# Substitutions in a nanobody against a Sphingobium BLUF domain-containing protein

The target was a BLUF domain-containing protein from Sphingobium, possibly a single domain of it: MIRKPMVYALLYVSQSNLDGPGGLGAVKDMVAAARLRNASLGVTGALIFAESHFVQVLEGSREAVDELMRSIERDARHRDVRIVREGAVAARRFSGWSLAYAGPPALLGTLLLPDREQDGEWADRLIATMIRFAAAA

The starting binder was a nanobody (VHH) of 117 residues: QVQLQESGGGLVQAGGSLRLSCKASGIILSRYLSTWYRQAPGKERELVALIYNEAFIRTVDSVKGRFTISRDNVQNTVYLEMNNLKPEDTAVYYCNAWNQRTGEEYWGQGTQVTVSS

The predicted pose of the binder on its target:
Amino acid sequence: MIRKPMVYALLYVSQSNLDGPGGLGAVKDMVAAARLRNASLGVTGALIFAESHFVQVLEGSREAVDELMRSIERDARHRDVRIVREGAVAARRFSGWSLAYAGPPALLGTLLLPDREQDGEWADRLIATMIRFAAAA
Amino acid sequence: QVQLQESGGGLVQAGGSLRLSCKASGIILSRYLSTWYRQAPGKERELVALIYNEAFIRTVDSVKGRFTISRDNVQNTVYLEMNNLKPEDTAVYYCNAWNQRTGEEYWGQGTQVTVSS
């Protein structure tokens, strides 16, 4: 008797330490390495780099996501990592792992406002935005 | 009352072209992320192209170079120009408008595109 594996999902927001010149280049280098690592771990999701903030969704086994989060929390390219949603989801919402957006925060608008993080629908809207951006990335 | 009305679908020979239109009433499309989706028989609905403004337009790899999304803000209409059509492009095409700030989402009823060989 084999139970279907659960998909564990996690959404975090962090403050970027890469908001000066050369930051986009550093993000692109990180993304190249992350794509290979995340594929090998069976992790899907998306990353947004919005100059002052990072936003990321990770989907995979609990073990793979926990391992990635330990590395992410130690990464000097950002600070103040806050997990804003986590738990089991019924199915994957991302087909792979990608950089869904890199650029000014204009398209994210009020989604990055700190007081919006306490709105339960805020995380849903952010994830829905990330799914759309990733599908076309 | 918000309504998205697709038109421009039909039957076309492989290699042909169609232009789909999605006219909106009750909302101003330039305030929304506009997306074309398609759903072929027996398959899941898939995103094809999206537009937020002239600086943020994306198309999926399977249609890149063949399909172009655009918006006419005066007519409040989003278009999908489809060129060099292939049988695998056969699907019902849906227009979607999504406001990421408010969570408002609207769907059209769909328009059938059939590409014969």

Residues are numbered sequentially along each chain, not by an antibody scheme. Every structure and every statement about binding came from prediction, not measurement.

The modelled site centred on a helical stretch near the target's C-terminus, including R125, A128, R132, F133, A135 and A136. Beside it lay the target's L107, also helical, and its loop residues A100, Y101 and L111.

The nanobody surrounded target R132 with L33 from CDR1, L50 from CDR2 and W98 from CDR3, while E105 of CDR3 formed a salt bridge to it. In CDR2, Y52 and F56 rested against target L107, and R58 hydrogen-bonded to the target's backbone. Q100 and R101 of CDR3 added further hydrogen bonds, and framework residue L47 lay against target A135.

Each design was made from, and compared with, the best one so far, called the incumbent. Substitutions always refer to the nanobody.

## Y52W

The Y52W design ranked far worse than the starting sequence. In CDR2, the tyrosine had rested against target L107, but with tryptophan the complex could not be modelled reliably. The larger ring system may not have fitted, although there were no trustworthy new contacts to show this.

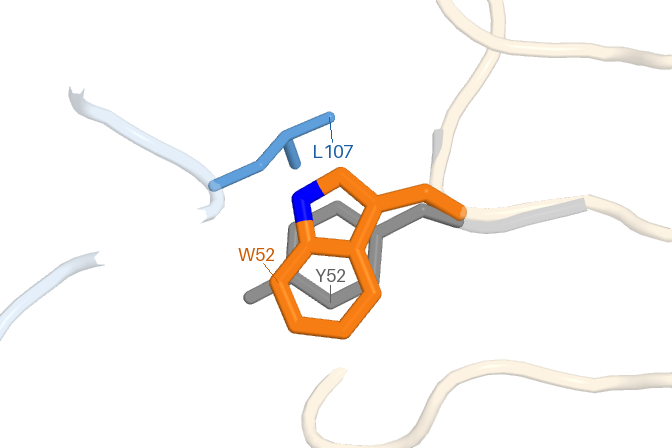
Y52W beside target L107, laid onto the incumbent's pose, with the old side chain gray, the new one orange and the target blue. These views use one predicted model apiece and draw its polar contacts as dashes; the text counts only contacts that most of the models share.

## R58L

R58L was predicted to bind far more weakly. The CDR2 arginine had hydrogen-bonded to the backbone of target A100 and F133 while lying against A136, and the leucine design had no dependable binding geometry. A leucine side chain cannot donate hydrogen bonds, so the substitution plausibly removed an anchor.

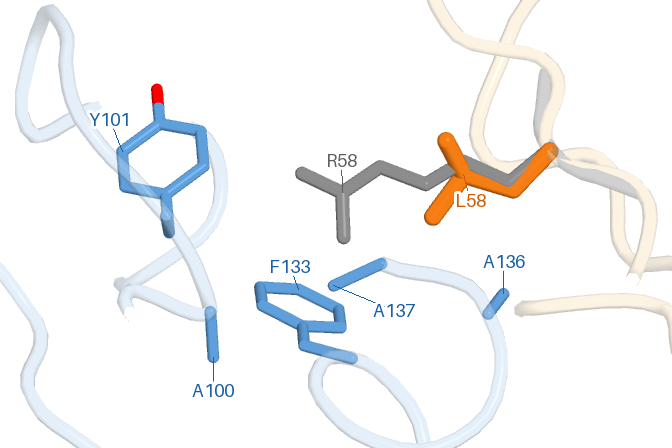
R58L on the incumbent's pose, with target A100, Y101, F133, A136 and A137.

## T102Q

T102Q, in CDR3, was computed to be highly unfavorable. The threonine had only grazed target R125, yet with glutamine the nanobody could not be placed with confidence. So marginal a contact did not explain the loss.

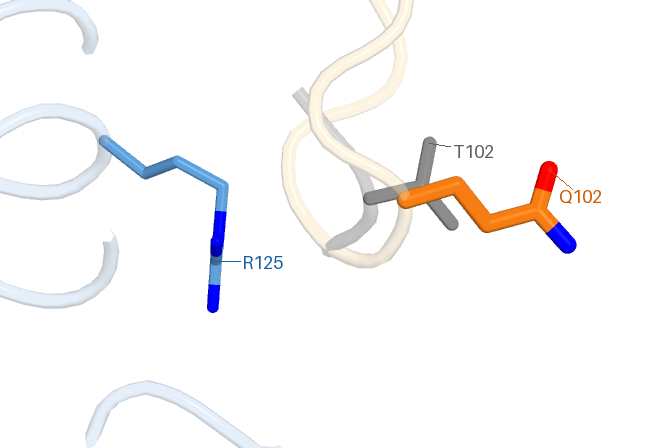
T102Q near target R125, laid onto the incumbent's pose.

## W98Y

The W98Y design ranked far better and became the incumbent. In CDR3, tryptophan had lain against target R125, A128 and R132. Tyrosine kept the packing with A128 and R132 but not with R125, and elsewhere binder R58 gained contact with target A137. One reading is that the smaller ring let the nanobody settle more comfortably against the helix while still offering it a flat aromatic face.

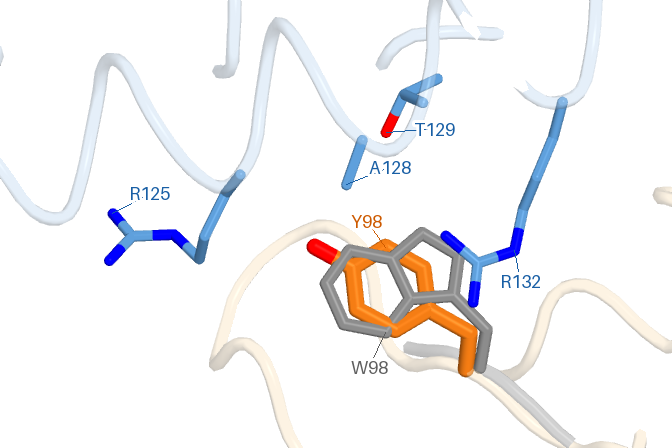
W98Y with target R125, A128, T129 and R132.

## Y52F

Y52F was predicted to diminish binding, and the incumbent stayed. Phenylalanine met target L107 as tyrosine had. Binder L47 picked up a contact with target R132, while binder R58 lost its contact with A137. Since the side chains differ only by a hydroxyl, that group appeared useful, though no hydrogen bond to the target accounted for it.

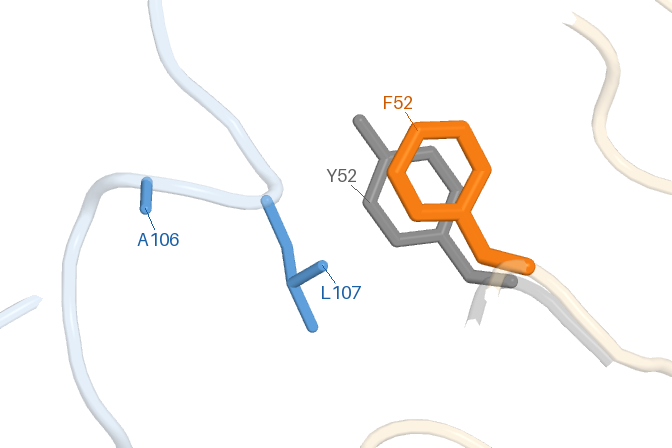
Y52F beside target A106 and L107.

## R58I and Y98V

Together, R58I and Y98V were predicted to be strongly deleterious. The arginine had bonded to the backbone of target A100 and F133, and the tyrosine had covered target A128 and R132. With short, branched aliphatic residues in their places, no reliable complex emerged. Either the missing hydrogen-bond donor or the missing ring could have been responsible, and this design could not separate them.

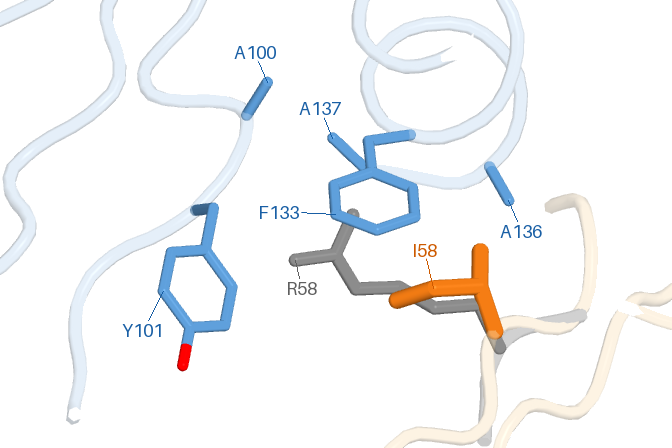
R58I on the incumbent's pose, near target A100, Y101, F133, A136 and A137.

## R101E

R101E was predicted to boost binding, and it joined W98Y in the incumbent. At this CDR3 position, arginine had bonded to target R125 only through its own backbone. Glutamate retained that bond and added one from its backbone to target R116. It also packed against the target loop at G109 and T110, hydrogen-bonding to the side chain and backbone of T110.

A carboxylate readily accepts hydrogen bonds from a threonine hydroxyl or a backbone amide. Replacing a positive charge with a negative one probably also suited a region flanked by target arginines, although no new salt bridge appeared.

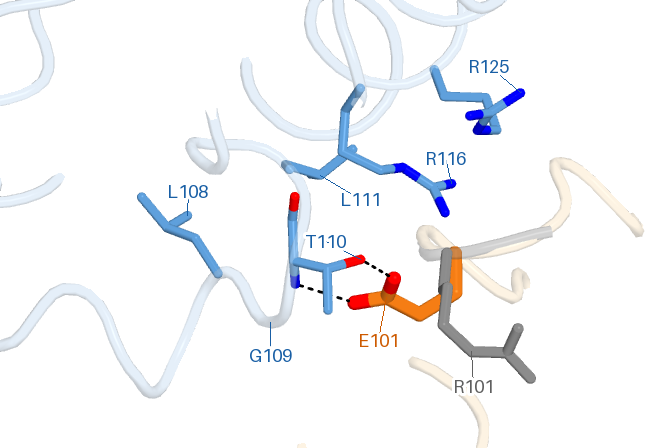
R101E with target L108, G109, T110, L111, R116 and R125.

## T35W

With T35W, the design ranked far below the incumbent. This CDR1 threonine had made only glancing contact with target R132, and the tryptophan design gave no credible binding arrangement. A lightly contacting residue does not necessarily have free space around it, and the bulky indole may have crowded the binder residues gathered around R132.

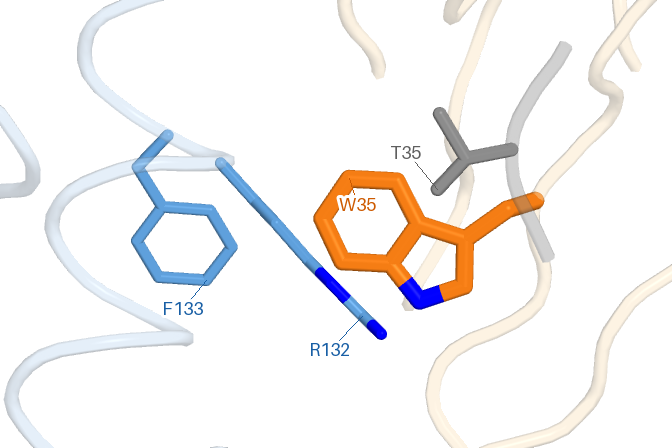
T35W near target R132 and F133.

## T59V

T59V was predicted to be neutral and was not carried forward. Threonine and valine alike just brushed target A136 from CDR2. They have similar shapes, so exchanging a hydroxyl for a methyl at the rim of the interface presumably changed little.

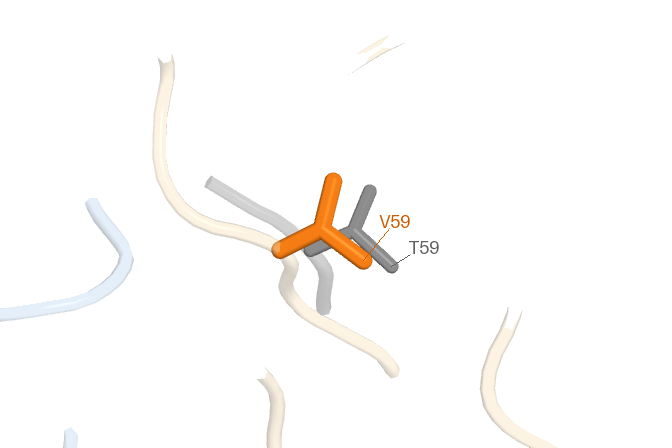
T59V, with no target residue close enough to be drawn.

## R58F

R58F was computed to be very unfavorable. Arginine had supplied hydrogen bonds to the backbone of target A100 and F133, along with packing against A136 and A137, whereas phenylalanine left the binding mode uncertain. As with leucine, the result suggested that hydrophobic bulk could not replace a long side chain with a polar tip.

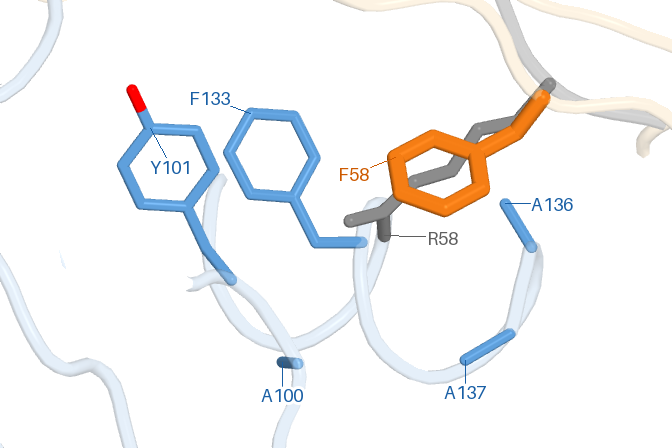
R58F with target A100, Y101, F133, A136 and A137.

## L33I and G103F

The design combining L33I and G103F was predicted to bind much more weakly. L33 in CDR1 had nestled against target R132 and F133, while G103 in CDR3 had scarcely reached target R125. The new complex was too uncertain to interpret. Isoleucine branches closer to the backbone than leucine, and phenylalanine adds bulk where glycine allows flexibility, so either substitution might have disturbed the fit.

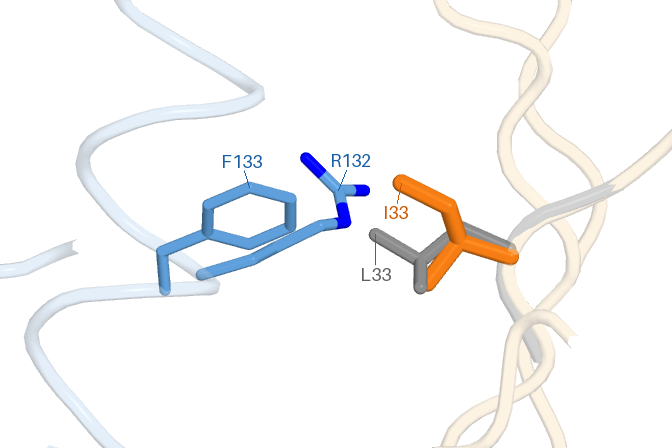
L33I beside target R132 and F133, laid onto the incumbent's pose.

## Y98I

Y98I ranked far worse. In the incumbent, the tyrosine had packed against target A128 and R132 and hydrogen-bonded to the backbone of R125. Isoleucine retained only the R132 contact. Nearby, binder Q100 lost its packing with target L111 and its hydrogen bond to T129. Taken with W98Y, this suggested that tyrosine's size and shape suited the helix, with tryptophan perhaps too broad and isoleucine too short.

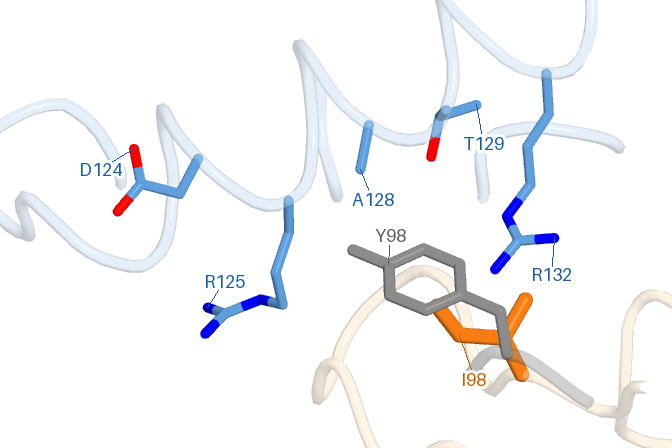
Y98I with target D124, R125, A128, T129 and R132.

## L33F and F56Y

Pairing L33F with F56Y was predicted to diminish binding sharply. Binder L33 had touched target R132 and F133, and F56 in CDR2 had sat among target Y101, L107 and F133. No convincing placement was found for the new design. Both substitutions enlarged side chains next to target F133, so crowding was possible, but neither could be singled out.

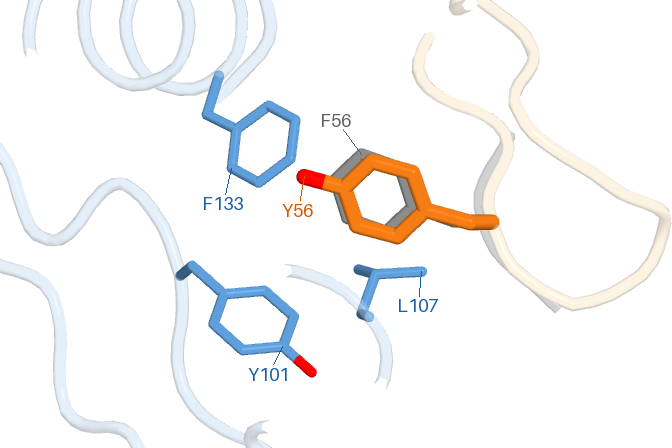
F56Y on the incumbent's pose, with target Y101, L107 and F133.

## F56L

F56L was predicted to be highly deleterious. Leucine still reached target L107 and F133 but lost phenylalanine's contact with Y101. CDR3 loosened too: binder Y98 no longer packed against target A128, binder Q100 lost its hydrogen bond to T129, and binder E101 lost contact with G109. Being hydrophobic was apparently not enough at position 56, where the full ring may have helped seat the whole nanobody.

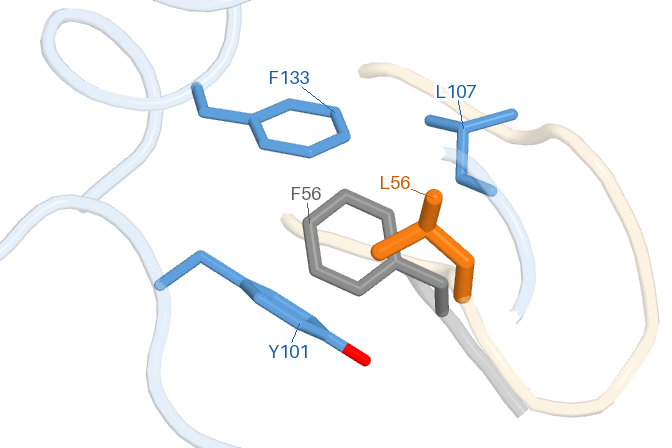
F56L among target Y101, L107 and F133.

## T59S and Q100M

The design carrying T59S and Q100M was predicted to bind more tightly and became the incumbent. Serine, like threonine, only skimmed target A136. In CDR3, glutamine had hydrogen-bonded to target T129 and the backbone of L107, packed against L108 and L111, and bonded through its own backbone to R125. Methionine exchanged these for packing against target T129 and F133. Elsewhere, binder L50 lost contact with target A136.

A flexible, nonpolar side chain may have suited the F133 surface better than an amide, which must shed water to be buried. The contacts made Q100M the likelier contributor, but neither substitution was tried alone, so the gain belonged to the pair.

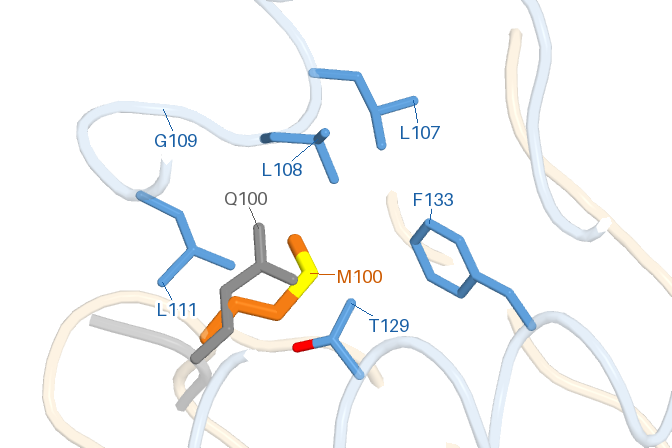
Q100M with target L107, L108, G109, L111, T129 and F133.

## F56Y

On its own, F56Y ranked worse than the incumbent. Tyrosine preserved the ring's contacts with target Y101, L107 and F133. Binder L47 and L50 gained contact with target A136, and binder N96 gained a hydrogen bond to R132. However, binder R58 lost its bonds to the backbone of target A100 and F133, and binder M100 came away from F133. Accommodating the hydroxyl seemed to cost neighboring interactions worth more than those gained.

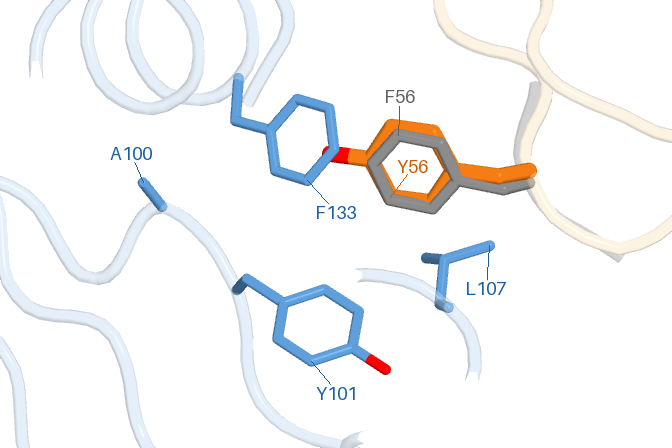
F56Y beside target A100, Y101, L107 and F133.

## R58Q

R58Q was computed to be unfavorable and was not kept. Glutamine remained against target A136 but did not reproduce arginine's hydrogen bonds to the backbone of A100 and F133. New contacts from binder L47 and L50 to target A136 did not make up the difference. Although glutamine can donate hydrogen bonds, it is shorter and uncharged, and it probably could not span the same gap.

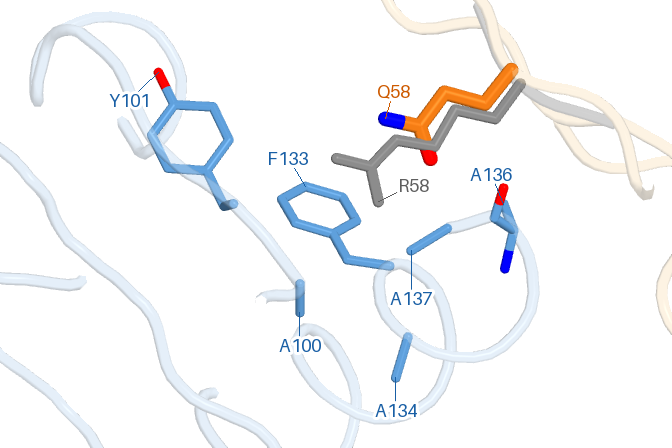
R58Q with target A100, Y101, F133, A134, A136 and A137.

## The design with T59S, W98Y, Q100M and R101E

The best design overall carried T59S, W98Y, Q100M and R101E. It ranked far better than the start, and its interface was predicted with confidence.

Its sequence was: QVQLQESGGGLVQAGGSLRLSCKASGIILSRYLSTWYRQAPGKERELVALIYNEAFIRSVDSVKGRFTISRDNVQNTVYLEMNNLKPEDTAVYYCNAYNMETGEEYWGQGTQVTVSS

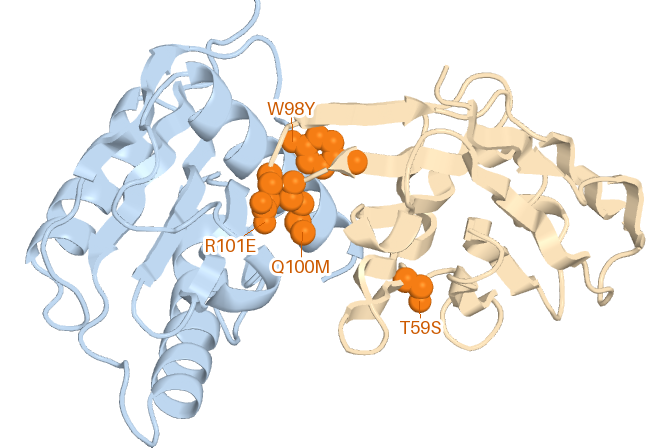
The whole final complex, with the target pale blue, the binder pale orange and the side chains that differ from the start shown as orange spheres.

## What this target wants from a binder

In CDR2, the predictions favored arginine at 58 to reach the backbone of target A100 and F133, phenylalanine at 56 to span target Y101, L107 and F133, and tyrosine at 52 beside target L107. Every design that replaced one of these ranked worse, even when the change was a single hydroxyl.

In CDR3, they favored tyrosine at 98 against target A128 and R132, and glutamate at 101 to hydrogen-bond with target T110. Methionine at 100, against target T129 and F133, was favored in combination with serine at 59, a rim position that tolerated small changes. Binder leucines 33, 47 and 50 and the E105 salt bridge completed the enclosure of target R132, though their individual contributions were not isolated.

The predictions argued against hydrophobic or shorter residues at 58, aliphatic replacements for the rings at 56 and 98, and tryptophan at 52 or 98. They also disfavored the larger side chains tried at 35 and 102, even though the original residues there hardly met the target.